# A nanobody against a RelE/ParE family toxin, one substitution at a time

Let's begin with a lysine. It sits on a strand of our target, a type II toxin-antitoxin system RelE/ParE family toxin from Chryseobacterium, and every CDR loop of our starting nanobody reaches it. A lysine offers a partner two things: a positive charge at its tip and a hydrocarbon stem to lean against.

Here is the target: MQERQAVVISEDVLDYLAELSYVLFKNGYFDYFENALNYVDDIYNDIFRYIYIAKRIKVHAKHRDFGDFYFVIKTNRRTAWHIYFIEKDKIYYITKILNNHLETARFLNM

And here is the starting nanobody: QVQLQESGGGLVQAGGSLRLSCAASGTSLRVKDVGWYRQAPGKERELVASIYIAGRTEYADSVKGRFTISRDNAKNTVYLQMNSLKPEDTAVYYCAVEEWDGDRPFEPYRYWGQGTQVTVSS

Structure prediction before any mutation:
């Protein structure tokens, strides 16, 4: 088997993802909670796939507290999830997740 | 430099088929989200189909079931197979890639090819 670098997802990102399915369902993005769960589960699984193949993008100095790099997971033509990480001692640490439609993304649009 | 070149357009009768190609140089389409867009005279350019890095695809409702986007990484080329063509599919078709930059974390730069004309006669 080909050995891959380990991926560690921060507690903050795990908590965000757990809350996200509920928020998406409560706000009416999905008619059924199971669909919101599947959507979030797909993002979670895609982190472990994309980190090995997607272009890493250097994080701007203004946002250094998010991480050193990020990659983008598009889930549709209008939604792009930015997955922030650092690489230390051959381990990827996932430090932050944001998308382009949440209140946090609006705050970043200076 | 990123360069995109569309080909495969032409004149075709309604109900016919065409296959468009988008060949890239100066970038690898394997690690990019790629879209096909079209613009009819007097109309805004609209997204027709997208293929994402993980291989997921998305289609405009107007072409769903008739058009298929695909990618050949060995040839660094993305295709749009267009079946059951209708006169309303007449447009210039463009391929585009998105580049993400840390300076604009939520707004990608988009690079366009020159376009290829598709004309569907009744």
């Amino acid at each position: 088997m080909q050995e891959r670098q380990a991926v560690v997802i921060s507690e903050d990102v795990l908590d965000y993802l757990a809350e996200l399915s509920y928020v998406l369902f409560k706000n009416g993005y999905f008619d059924y909670f199971e669909n919101a769960l599947n959507y979030v589960d797909d993002i979670y699984n895609d982190i472990f796939r994309y980190i090995y193949i997607a272009k890493r993008i250097k994080v701007h100095a203004k946002h250094r507290d998010f991480g050193d790099f990020y990659f983008v997971i598009k889930t549709n033509r209008r939604t792009a999830w930015h997955i922030y990480f650092i690489e230390k001692d051959k381990i990827y640490y996932i430090t932050k997740i944001l998308n382009n439609h949440l209140e946090t993304a609006r705050f970043l649009n200076m | 430099q990123v360069q995109l070149q569309e080909s495969g357009g032409g004149l075709v009768q309604a109900g016919g088929s065409l296959r468009l190609s988008c060949a890239a140089s100066g970038t690898s389409l394997r690690v990019k989200d790629v879209g096909w867009y079209r613009q009819a005279p007097g109309k805004e350019r609209e997204l027709v189909a997208s293929i994402y890095i993980a291989g997921r695809t998305e289609y405009a409702d107007s072409v769903k079931g008739r058009f298929t986007i695909s990618r050949d990484n060995a040839k660094n080329t993305v295709y749009l197979q267009m079946n059951s063509l209708k006169p309303e599919d007449t447009a210039v078709y463009y391929c585009a890639v998105e580049e993400w930059d840390g300076d604009r974390p939520f707004e990608p730069y988009r690079y366009w090819g020159q376009g290829t004309q598709v004309t569907v006669s009744s």

Numbering is sequential along each chain, with no antibody scheme. Every structure we discuss is predicted, and every effect comes from a computed assessment of the interface, not from a measurement.

Our lysine is the target's K74. On one side, the nanobody's CDR2 meets a target helix carrying D46, R49, Y50 and I53, along with the stretch around N76 and R77. On the other, CDR3 lays W100 across the target's I57, V72, A80 and H82. Each trial modifies the best design so far, which we'll call the parent.

## Trial 1: D103V

We start in CDR3, putting valine in place of an aspartate that only grazes the target's H60. D103V is predicted to weaken binding. The variant has no reliable pose, and so faint a contact hardly explains that. Perhaps the loop's shape depends on aspartate.

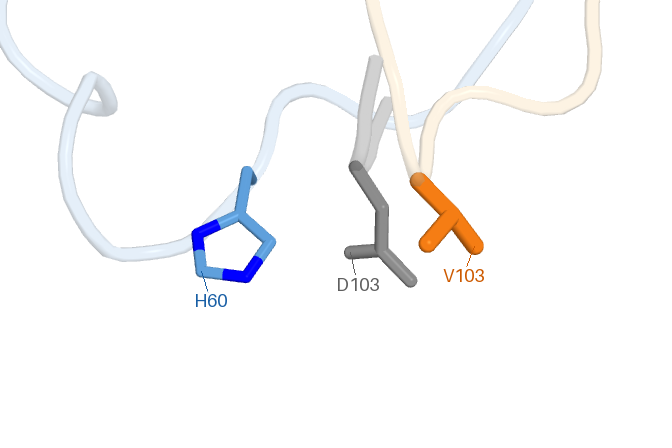
D103V beside the target's H60, with the old side chain in gray, the new one in orange and the target in blue. Throughout, dashed lines are the polar contacts of just the one model drawn; the discussion ignores those that don't recur across predictions.

## Trial 2: D101W

Nearby, the binder's D101 brushes the target's I57 and Y70, and it becomes tryptophan. Of the two, the parent and the D101W variant, the better predicted binder is the parent. No convincing complex emerges, possibly because there is too little room for an indole ring.

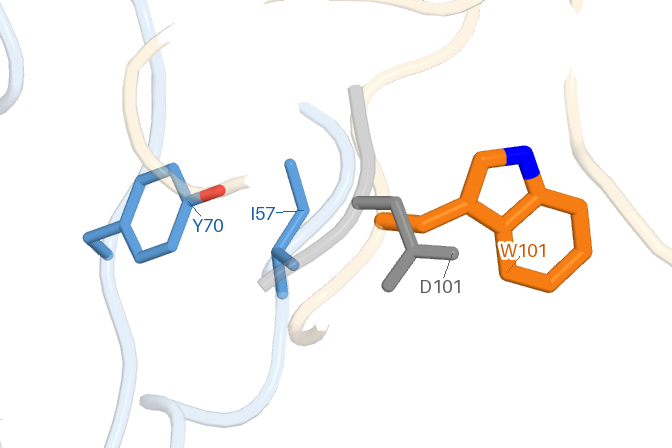
D101W with the target's I57 and Y70.

## Trial 3: E98Y

Now back to our lysine. E98 in CDR3 forms a salt bridge with the target's K74, and tyrosine replaces it. Against the target, E98Y makes for a worse predicted binder. The nanobody's placement becomes uncertain, suggesting that a neutral ring cannot stand in for the charge pair.

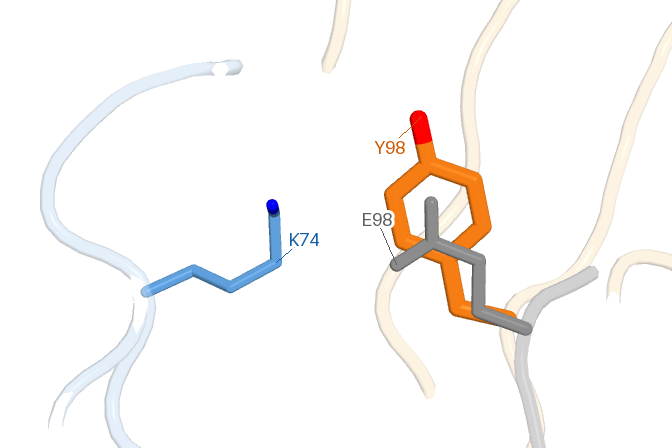
E98Y next to the target's K74.

## Trial 4: A54E

In CDR2, the binder's A54 rests against the target's Y50, and we try glutamate. A54E likely disfavors complex formation, and the prediction leaves no trustworthy contacts. The target's R49 might welcome an acid, but its D46 is also close, so repulsion or the cost of burying a charge may prevail.

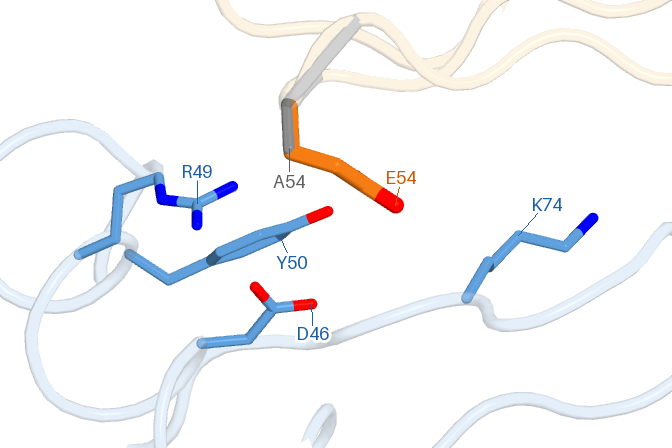
A54E laid onto the parent's pose, with the target's D46, R49, Y50 and K74.

## Trial 5: D101G

We return to the binder's D101, at the edge of the target's I57 and Y70, and remove its side chain. In the calculation, D101G neither helps nor hurts binding, so we keep the parent. Glycine makes the same glancing contacts. Apparently the charge is dispensable, and tryptophan's trouble is bulk.

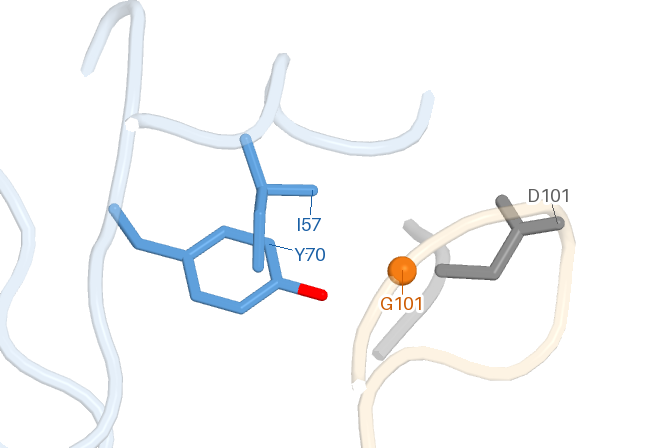
D101G with the target's I57 and Y70.

## Trial 6: E99R

Next comes a charge reversal at E99 in CDR3, which forms a salt bridge with the target's K55. The E99R variant's affinity is estimated to be lower than the parent's. No clear binding mode survives, plausibly because an attraction gives way to two positive charges facing each other.

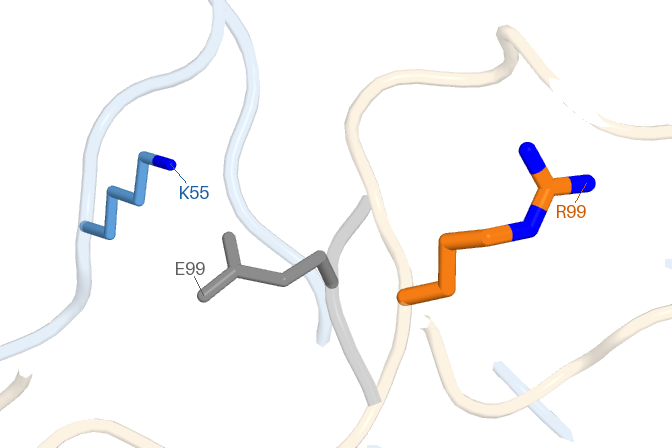
E99R laid onto the parent's pose, beside the target's K55.

## Trial 7: Y59Q

Y59, at the end of CDR2, has no lasting contact with the target, and it becomes glutamine. Y59Q has essentially no predicted effect on binding, and the parent stays. Glutamine finds no partner either, so this position probably lies outside the working interface.

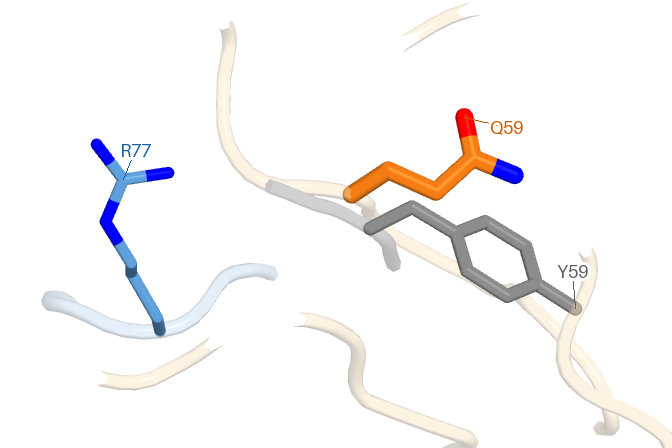
Y59Q shown with the target's R77.

## Trial 8: F106I

F106 in CDR3 lies against the target's H82, N99 and N100. Isoleucine keeps it hydrophobic but changes its shape. Between the parent and F106I, the parent is expected to bind better. The variant cannot be placed with confidence; a branched chain may cover this patch less well than a flat ring.

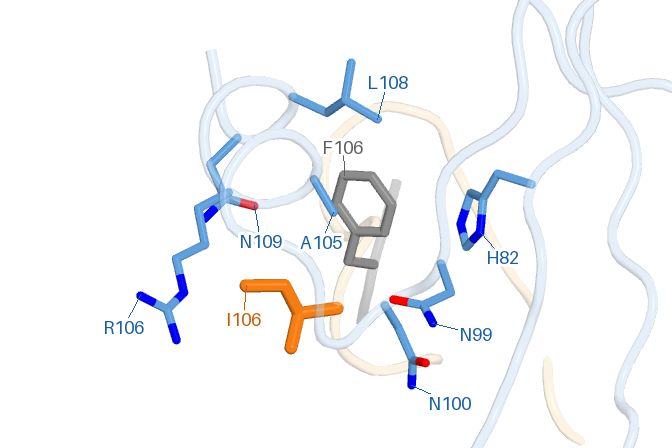
F106I among target residues including H82, N99 and N100.

## Trial 9: D33P

In CDR1, D33 leans on the target's K74, and proline takes its place. D33P makes for a poorer binder in the prediction, with no settled pose. Proline removes an acid near the lysine and also constrains the backbone, and either could be responsible.

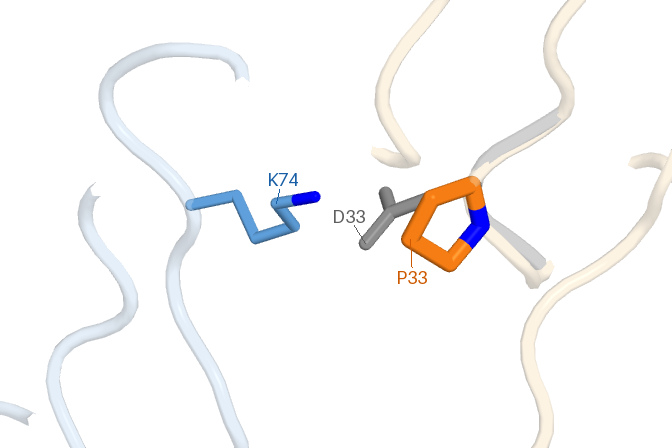
D33P laid onto the parent's pose, near the target's K74.

## Trial 10: D103G

Back at the binder's D103, with its light touch on the target's H60, we try glycine. D103G likely works against complex formation, and the modelled arrangement is again unreliable. Since valine and glycine both lose, crowding alone is a poor explanation. Aspartate's polarity or its influence on the loop may matter.

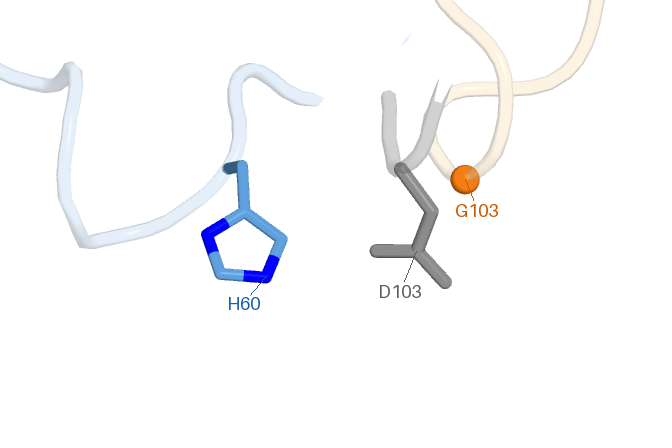
D103G beside the target's H60.

## Trial 11: A54L

Our parent is still the starting design. Its A54, against the target's Y50, now becomes leucine. When binding is computed, A54L helps, and it becomes the new parent.

Leucine keeps the target's Y50 and reaches R49 too. The binder's R56 trades its salt bridge with the target's D46 for a hydrogen bond to the backbone of T75, while the binder's W100 leaves the target's K74. Remembering glutamate, we can infer that the tyrosine ring and arginine stem prefer a nonpolar neighbor.

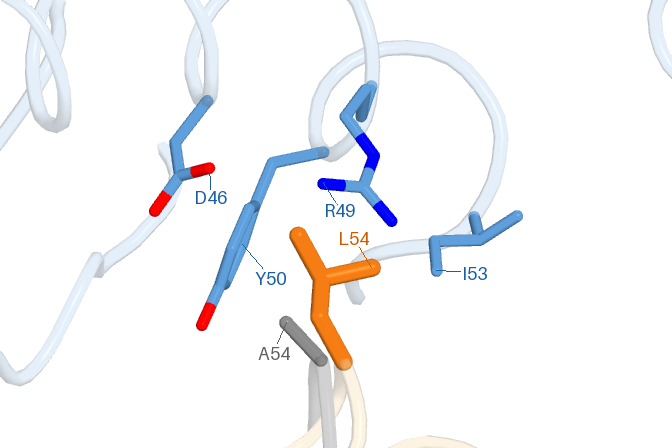
A54L with the target's D46, R49, Y50 and I53.

## Trial 12: P105F

P105 in CDR3 hydrogen-bonds through its backbone to the target's H82, and we substitute phenylalanine. The P105F variant's estimated affinity falls below the parent's.

The ring touches the target's H82, L98, N99 and N100, and the binder's D103 gains a hydrogen bond to the target's H60. But H82 loses both the backbone bond and its contact with the binder's F106. The newcomer seems to compete with F106 for one surface.

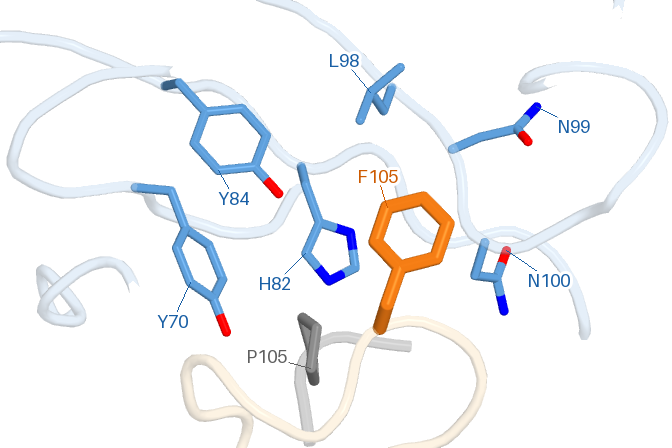
P105F with the target's Y70, H82, Y84, L98, N99 and N100.

## Trial 13: E58W

E58 in CDR2 sits against the target's N76 and hydrogen-bonds to the backbone of R77. Here it becomes tryptophan. E58W is predicted to weaken binding greatly, leaving no dependable pose. An indole cannot accept a hydrogen bond as a carboxylate does, and it may also crowd the target's loop.

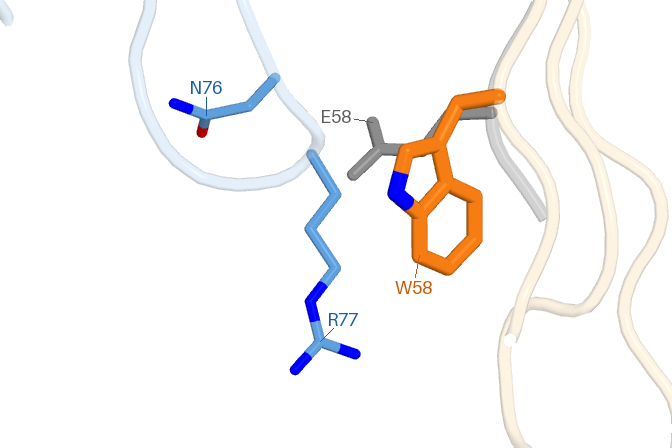
E58W beside the target's N76 and R77.

## Trial 14: F106S

In this parent, the binder's F106 covers the target's H82, L98 and N100, and we shrink it to serine. Of the parent and F106S, the better predicted binder is the parent, by far. The complex becomes ill-defined. Taken with isoleucine, this suggests that the patch needs a broad aromatic face.

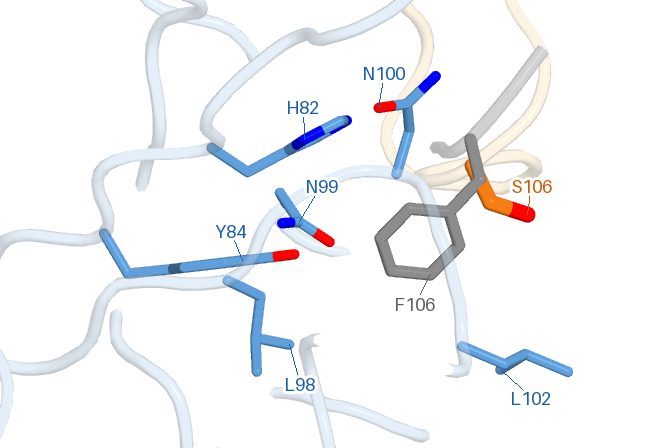
F106S with the target's H82, Y84, L98, N99, N100 and L102.

## Trial 15: K32Y

K32 in CDR1 makes no persistent contact with the target, and it becomes tyrosine. K32Y makes for a much better predicted binder, and we carry it forward with A54L.

The tyrosine just reaches the target's K55. Elsewhere, the binder's D103 settles against the target's H60, and the binder's D33 leaves the target's K74. These modest changes don't explain so large a gain. Removing a positive charge near a lysine-rich surface may contribute.

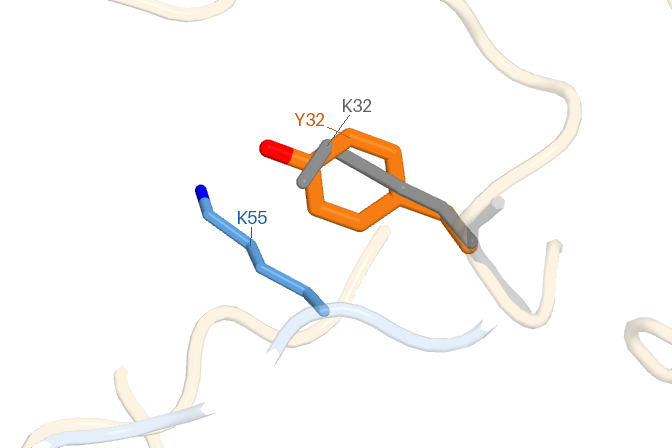
K32Y next to the target's K55.

## Trial 16: E99Y

The binder's E99 still pairs with the target's K55, and this time we give it tyrosine. E99Y is expected to disfavor complex formation strongly. The ring finds no stable contact. Because a neutral replacement loses as well as a positive one, the acid itself appears to count.

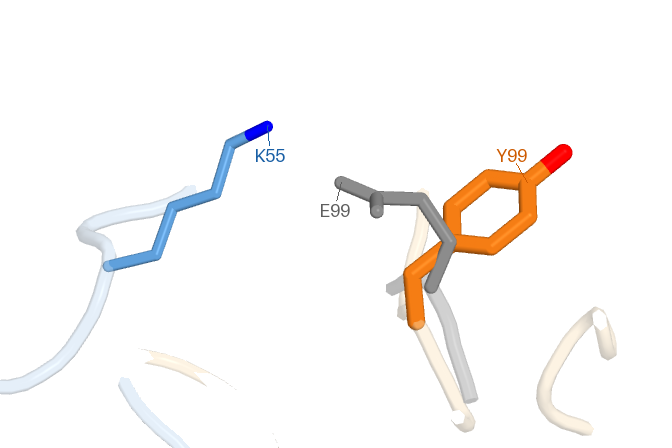
E99Y next to the target's K55.

## Trial 17: I53Q

The binder's I53, in CDR2, nestles against Y50 and the target's own I53. We evaluate I53Q, which hurts predicted binding. Glutamine keeps Y50 but loses the target's isoleucine, presumably because a polar amide is a poor match for that hydrophobic side chain.

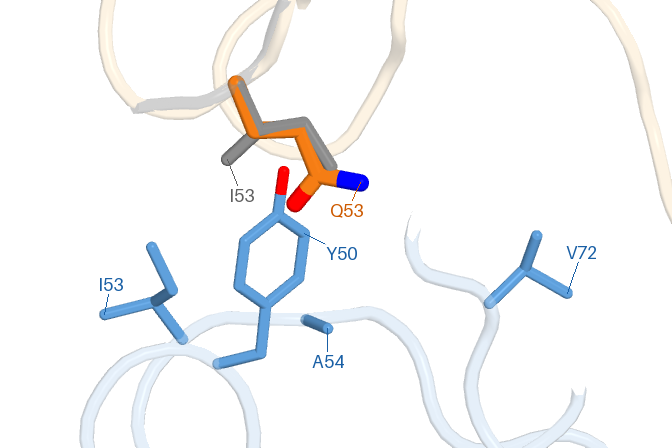
I53Q with the target's Y50, I53, A54 and V72.

## Trial 18: P105R

The binder's P105 now only skims the target's Y70 and H82, and we try arginine. The P105R variant's affinity is estimated to be lower than the parent's.

Arginine contacts the target's H82 and L98, bonds to H82 through its own backbone, and hydrogen-bonds to the backbone of N99. Meanwhile, the binder's F106 gives up the target's H82, L98 and N99 for H101. As with phenylalanine, the new contacts seem not to repay disturbing F106.

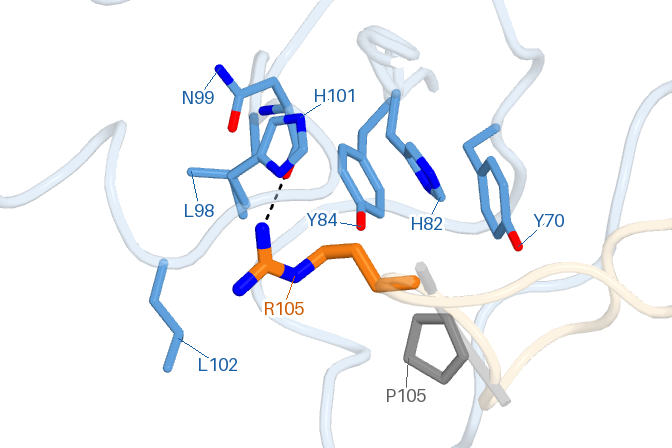
P105R among target residues including H82, L98, N99 and H101.

## Trial 19: V31A

V31 in CDR1 lightly touches the target's I53, and we trim it to alanine. V31A improves predicted binding and is kept. Alanine grazes the target's I53, A54 and K55. In CDR2, I53 now reaches the target's A54, and L54 the target's D46. The smaller side chain may let both loops sit closer.

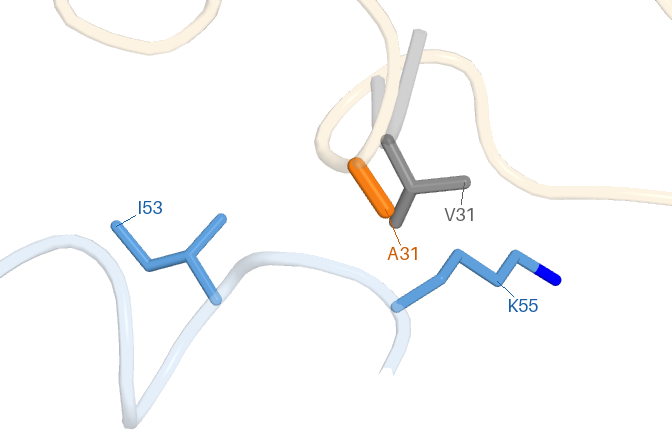
V31A with the target's I53 and K55.

## V31A/K32Y/A54L

The best design overall combines V31A/K32Y/A54L. It is predicted to bind far better than the start, with a confidently modelled interface.

Here is its sequence: QVQLQESGGGLVQAGGSLRLSCAASGTSLRAYDVGWYRQAPGKERELVASIYILGRTEYADSVKGRFTISRDNAKNTVYLQMNSLKPEDTAVYYCAVEEWDGDRPFEPYRYWGQGTQVTVSS

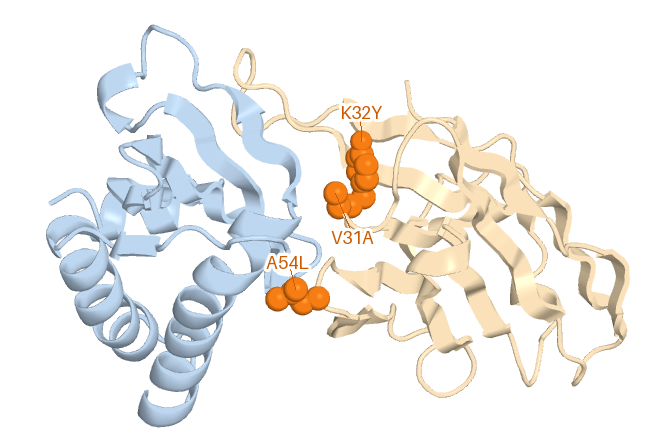
The final complex, with the target in pale blue, the binder in pale orange and the V31A/K32Y/A54L side chains as orange spheres.

So what does this target want? Along its helix, the predictions favor nonpolar side chains at binder positions 53 and 54, with a small residue at 31. Beside the target's K55, they favor tyrosine over lysine at binder position 32. Around the target's H82, they favor the binder's aromatic F106, with proline at 105 leaving it room. The binder's W100 and Y52 also make broad contacts, though neither is tested.

The predictions also favor keeping the binder's acids: E98 for the target's K74, E58 for the backbone of its R77, and D103 near its H60. The binder's E99 belongs with them, although its salt bridge is not among the final contacts.

What they discourage in the binder is replacing those acids, placing glutamine at 53, glutamate at 54 or proline at 33, adding bulk at 101, and buying new contacts at the expense of F106.